Researcher: What is the target, and where does the binder sit?

Modeller: It is inorganic diphosphatase, an enzyme that hydrolyses pyrophosphate. The binder, a nanobody, covers a patch of helix, strand and loop with both aromatic and charged side chains. Every structure and outcome here is a computed prediction, not a laboratory measurement.

Researcher: The target sequence is MLRTWIGQSVKVVIDRPLGSQHTQHGFTYPVNYGYVPGVPAPDGEDLDAYVLGIDYPLHEFVGVCIAVIHRLDDKDDKLVLAKEGQNFTDEEILTLTAFQEQWFTPVLLRNSSTISAKSVKE

The starting nanobody, numbered sequentially rather than by an antibody scheme, is DVQLVESGGGSVQAGGSLRLSCAASGKTSSIRAMGWFRQAPGKEREGVAAGNRYVPLTYYADSVKGRFTVSLDNAENTVYLQMNSLKPEDTALYYCAAVLDGSGASSFDDLEFYWGQGTQVTVSS

In silico complex, binder last:
């Protein structure tokens, strides 16, 4: 279940660092973007992830999955990661990922309560 | 297929306003999102603003936030760009773009964009 990622610590490799440019479509990545190595998404490609709350480019990141973006028109899901203890509202997450998600039909998946980056299960 | 026709471009003094329109025709019931890109001479095309038919999601480039407003009229298959407080840096050819449902795209690189021919916006100081 995609929701099982929420609350977990996840390591990602950043292949689109903050500030890098997408040459085919002419936009600049306003957040770090990457993938979870060796974990395929349902479409067979590596599972992609947004990293929020870091204002400089990264090469890798370890953080907490605070949400999953589920795209209604395909099986391509994205993780949303943040530093432990950082909180983002649904609106903030959607705004920060809109540079890419504006062209799809995203639904934001959270647990039954707003997930803080702190662990509520020890 | 979808055809896109922009209008509303022109010349204006810095600080002025313009409103762009883009009407879609053809297979319009399948449109998922519409938006605006721009290209200044010698620069790469960049995304400006976009709206989505199915979710209340709008996008604005940082350089235009607070000055530009995108709106989508789903009944008329038309996207608008209200441009206020225009600056000389906003001078560019503005392109309307659309993406349809059922693209099957798994990544942004795989999206099939439909493009208009562009409308020129010139902002003089």

What about mutating arginine 32 to lysine in CDR1, with alanine 105 to glycine and serine 106 to threonine in CDR3?

Modeller: This variant scores below the starting design. Originally, Arg32 forms a salt bridge with target Asp73, Ala105 grazes target Phe104, and Ser106 rests against target Asp76. The variant has no reliable predicted placement, so its contacts cannot explain the loss.

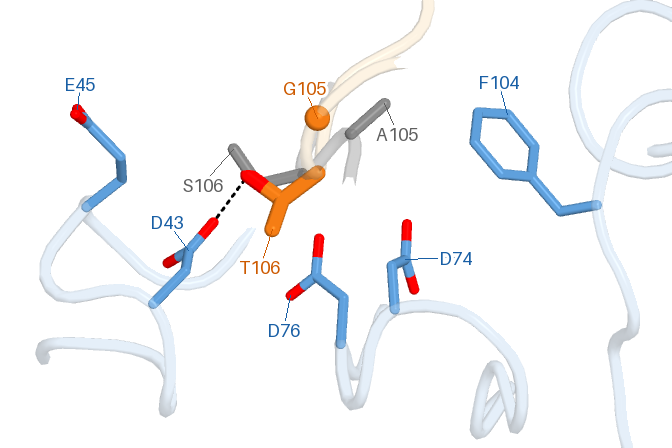
Serine 106 to threonine and alanine 105 to glycine near target Asp74, Asp76 and Phe104, with old side chains gray, new ones orange and target residues blue. Only one of the repeated predictions is pictured each time, with dashes for its possible hydrogen bonds; only those that persist from model to model count as bonds in the text.

Researcher: And arginine 32 to lysine alone?

Modeller: It is predicted to diminish binding. Lysine keeps the salt bridge but loses arginine's hydrogen bond to the target's Trp103 backbone, suggesting that positive charge alone is insufficient.

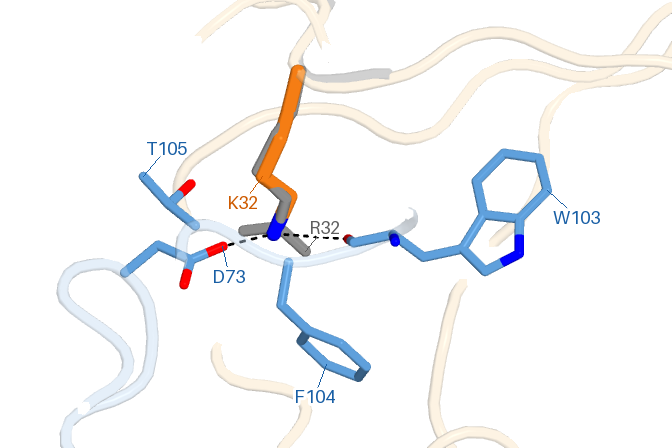
Arginine 32 to lysine beside target Asp73, Trp103 and Phe104.

Researcher: What of aspartate 101 to lysine, phenylalanine 108 to isoleucine and aspartate 109 to glutamate, all in CDR3?

Modeller: Together they are predicted to boost binding, and this becomes the parent sequence. Lys101 removes a negative charge near target Asp73. Ile108 gives up the target's His22 and His25, keeps Phe27 and Trp103, and adds a backbone hydrogen bond to Gln100. The longer Glu109 reaches a salt bridge with target Arg16. Binder Ser106 also gains hydrogen bonds to target Asp48, Asp76 and Lys78. No single mutation can take the credit.

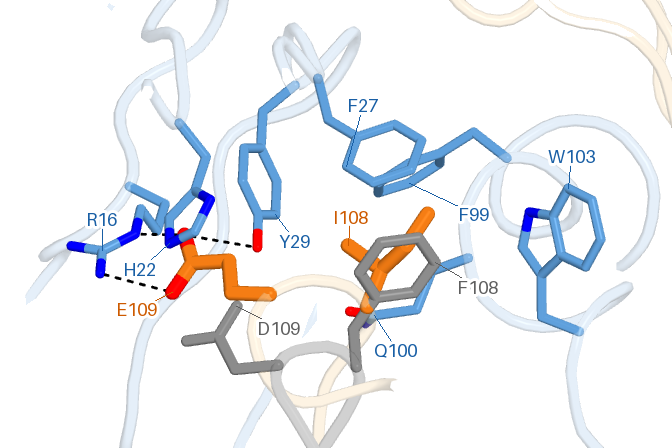
Phenylalanine 108 to isoleucine and aspartate 109 to glutamate near target Arg16, Phe27, Gln100 and Trp103.

Researcher: Glycine 102 to asparagine, in the same loop?

Modeller: It is predicted to be harmless, with no gain. A glancing contact with target Asp73 becomes a backbone hydrogen bond, but the parent sequence stays.

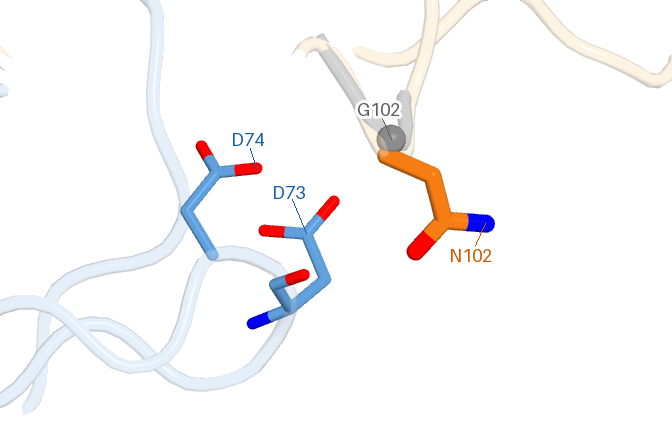
Glycine 102 to asparagine beside target Asp73 and Asp74.

Researcher: How does asparagine 52 to isoleucine fare in CDR2?

Modeller: It scores far below the parent sequence. Asparagine hydrogen-bonds to the target backbone at Gln102 and Phe104, whereas isoleucine only packs against Trp103. Binder Leu57 also loses target Glu101 and Gln102, so the polar side chain probably anchors this loop.

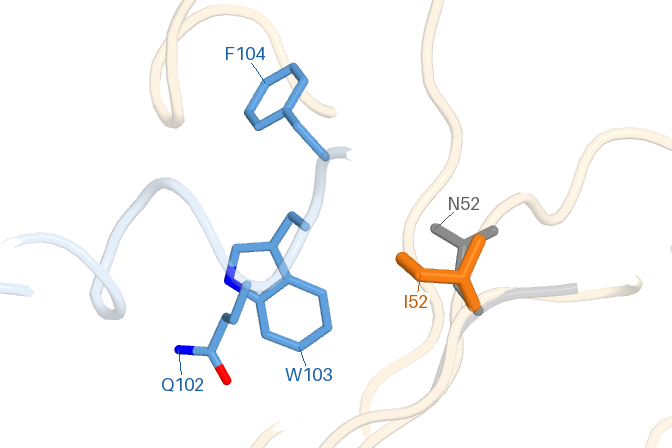
Asparagine 52 to isoleucine near target Gln102, Trp103 and Phe104, with the old binder laid onto the new pose.

Researcher: Take arginine 32 to glutamate and methionine 34 to asparagine, with alanine 105 to tryptophan.

Modeller: That combination is predicted to be very harmful. Arg32 pairs with target Asp73 and Asp74 in the parent sequence, while glutamate brings a like charge near Asp73. Binder positions 34 and 105 hardly meet the target either way, and Ser106 loses hydrogen bonds. Repulsion plausibly contributes, though the mutations are not separated.

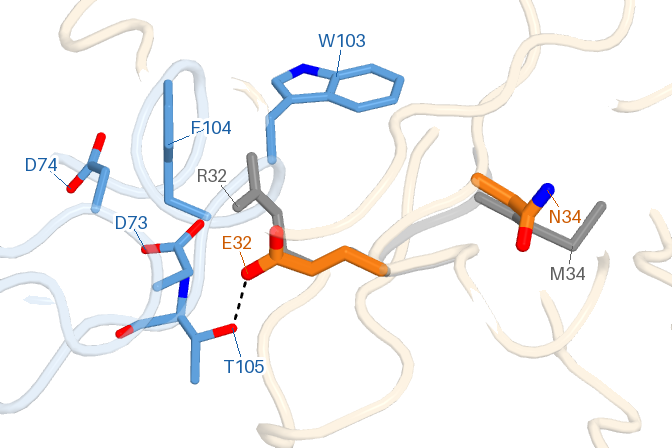
Arginine 32 to glutamate and methionine 34 to asparagine near target Asp73, Asp74 and Trp103.

Researcher: What does serine 107 to isoleucine do in CDR3?

Modeller: It is predicted to be helpful and joins the parent sequence. Serine only brushes target Tyr33, whereas isoleucine packs against it, probably burying more nonpolar surface.

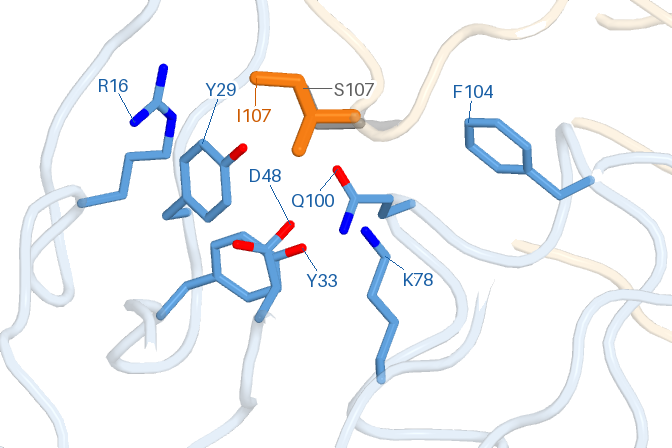
Serine 107 to isoleucine among target Arg16, Tyr33 and Gln100.

Researcher: And then isoleucine 107 to valine?

Modeller: Predicted binding is essentially unchanged. Valine still meets target Tyr33 and adds Arg16, so either branched hydrophobic side chain seems adequate. Isoleucine stays.

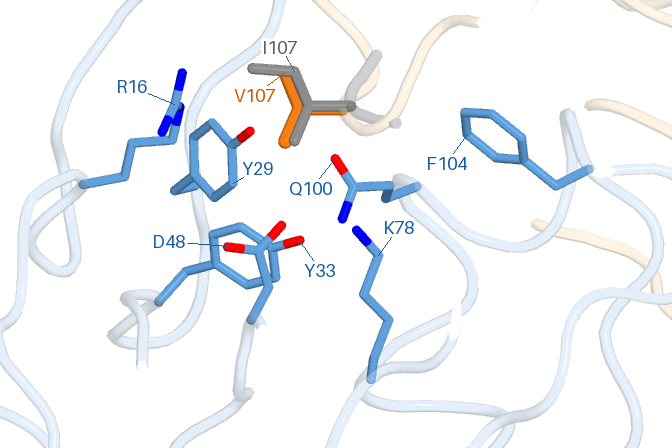
Isoleucine 107 to valine near target Arg16 and Tyr33.

Researcher: Leucine 57 to tyrosine, in CDR2?

Modeller: The variant scores level with the parent sequence and is not kept. Tyrosine retains leucine's packing along the target's Leu94, Ala98, Glu101 and Gln102, and adds hydrogen bonds to that backbone. Binder Val55 loses target Pro106, however, which may offset the gain.

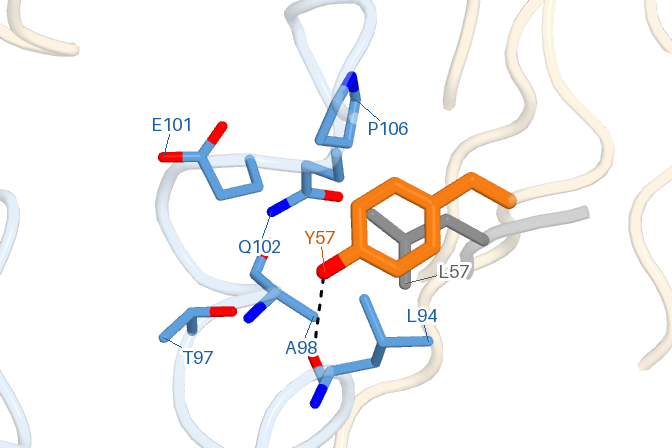
Leucine 57 to tyrosine along target Leu94, Ala98, Glu101 and Gln102.

Researcher: What about alanine 105 to tyrosine?

Modeller: This is predicted to diminish binding. Both side chains merely skim the target around Arg71, Asp74 and Phe104, so the contacts leave the drop unexplained.

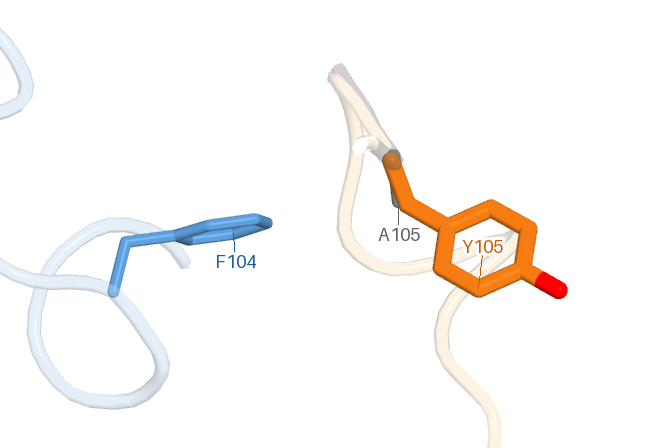
Alanine 105 to tyrosine beside target Phe104.

Researcher: And tyrosine 59 to tryptophan, in CDR2?

Modeller: It scores above the parent sequence and is carried forward. Tryptophan keeps tyrosine's contacts with target Ala98, Phe99 and Gln102 and also reaches Phe27, so the larger ring probably covers this aromatic patch better. Binder Gly51 gains a backbone hydrogen bond to target Gln102.

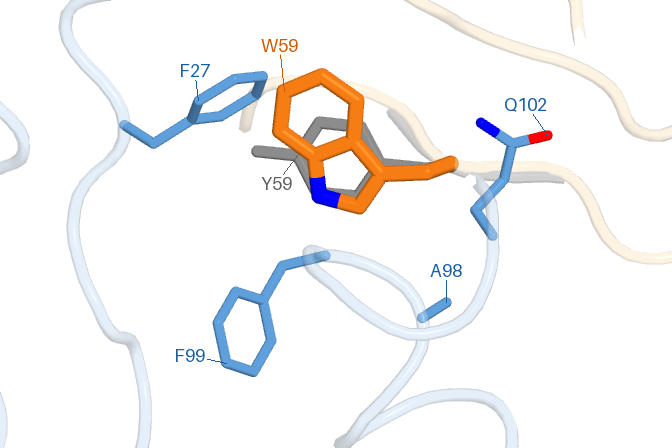
Tyrosine 59 to tryptophan against target Phe27, Ala98, Phe99 and Gln102.

Researcher: Suppose we combine arginine 32 to lysine, leucine 57 to isoleucine and isoleucine 108 to phenylalanine.

Modeller: Predicted binding diminishes sharply. Lys32 again lacks the hydrogen bond to target Trp103, and Ile57 keeps only Glu101 of leucine's helical partners. Phe108 adds target Thr23 and His25, but framework Phe37 loses target Phe27. Any of these could contribute.

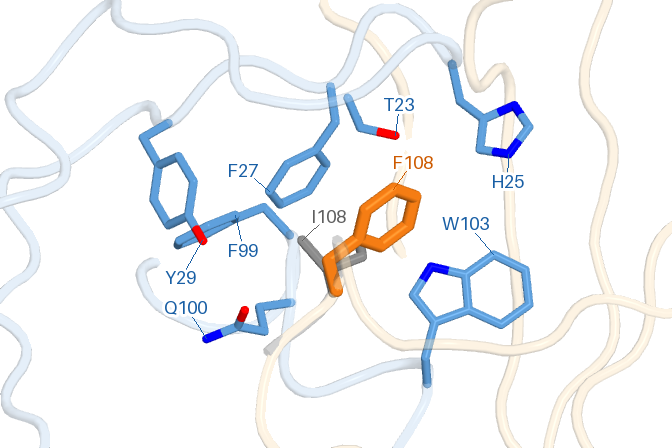
Isoleucine 108 to phenylalanine near target Thr23, His25, Phe27 and Trp103.

Researcher: What about glycine 51 to leucine and valine 55 to leucine in CDR2, with isoleucine 108 to tyrosine?

Modeller: These are predicted to be strongly harmful together. Leu51 loses glycine's bond to target Gln102, Leu55 adds target Thr105, and Tyr108 adds target His25. Meanwhile, binder Leu57 loses part of its helix packing and Phe37 again loses target Phe27. The extra bulk may displace neighbours.

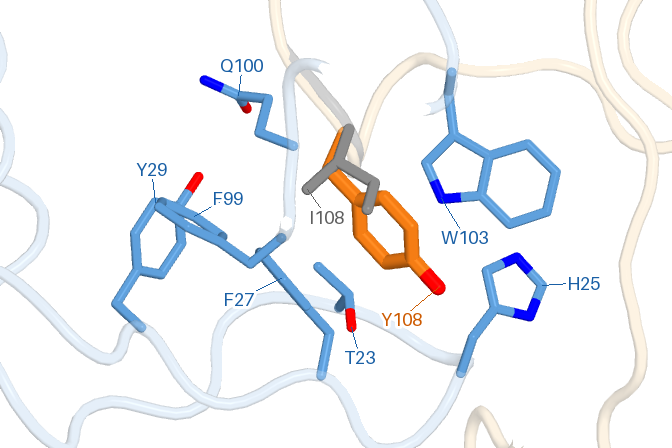
Isoleucine 108 to tyrosine near target His25, Phe27, Gln100 and Trp103.

Researcher: And arginine 32 to lysine, isoleucine 108 to phenylalanine and glutamate 109 to aspartate?

Modeller: They score below the parent sequence. The shorter Asp109 loses the salt bridge to target Arg16 and a hydrogen bond to Tyr29. Lys32 and Phe108 behave much as before, so the cause is again unresolved.

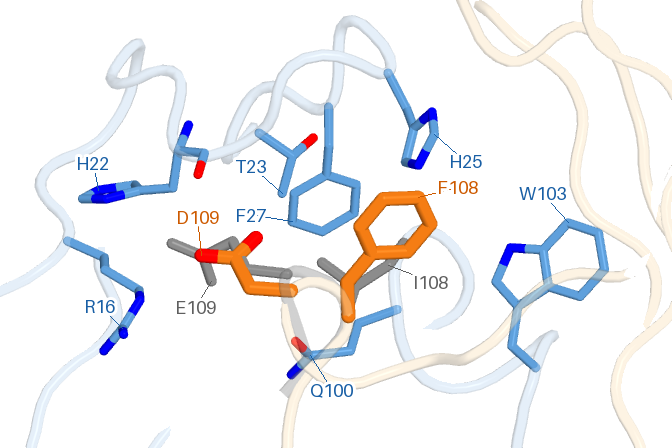
Isoleucine 108 to phenylalanine and glutamate 109 to aspartate near target Arg16, His22 and Phe27.

Researcher: Phenylalanine 113 to valine, in CDR3?

Modeller: It is predicted to be harmful. Phenylalanine spans target His25, Phe27 and Trp103, while valine reaches only His25, probably too small to cover the aromatic cluster.

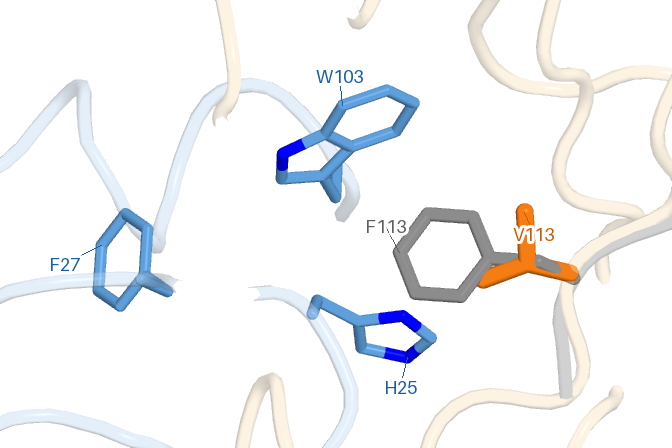
Phenylalanine 113 to valine beside target His25, Phe27 and Trp103.

Researcher: Which design comes out best?

Modeller: The one carrying Trp59, Lys101, Ile107, Ile108 and Glu109 scores far above the start, with a confidently predicted interface. Its sequence is DVQLVESGGGSVQAGGSLRLSCAASGKTSSIRAMGWFRQAPGKEREGVAAGNRYVPLTWYADSVKGRFTVSLDNAENTVYLQMNSLKPEDTALYYCAAVLKGSGASIIEDLEFYWGQGTQVTVSS

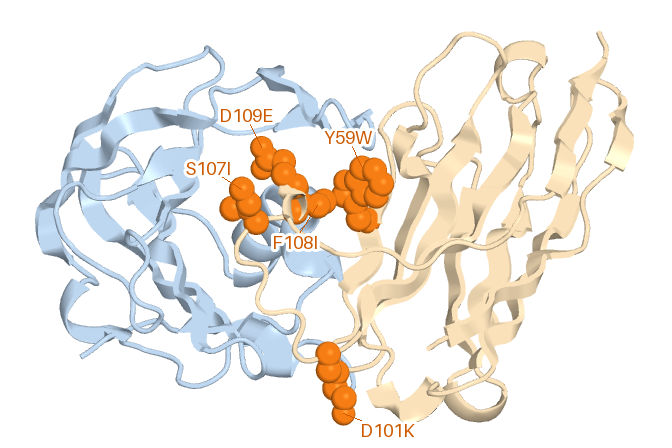
The final complex, with the target pale blue, the binder pale orange and side chains that differ from the start as orange spheres.

Researcher: So what does this target want from a binder?

Modeller: The predictions favor hydrophobic cover around the target's Phe27 and Trp103, with tryptophan at binder position 59 and phenylalanine at 113, plus isoleucine or valine at 107 against target Tyr33. Binder position 57 accepts leucine or tyrosine along the helix. They also favor precise polar partners: binder Arg32 for the target's aspartates and Trp103 backbone, and Asn52 for the neighbouring backbone. Lys101, Ile108 and Glu109 are supported only as a group. The predictions argue against replacing Arg32 even with lysine, making 52 hydrophobic, shrinking 113 or putting a large ring at 105. Negative charge near target Asp73 and restoring a ring at binder position 108 look unfavorable too, though only on evidence from combined mutations.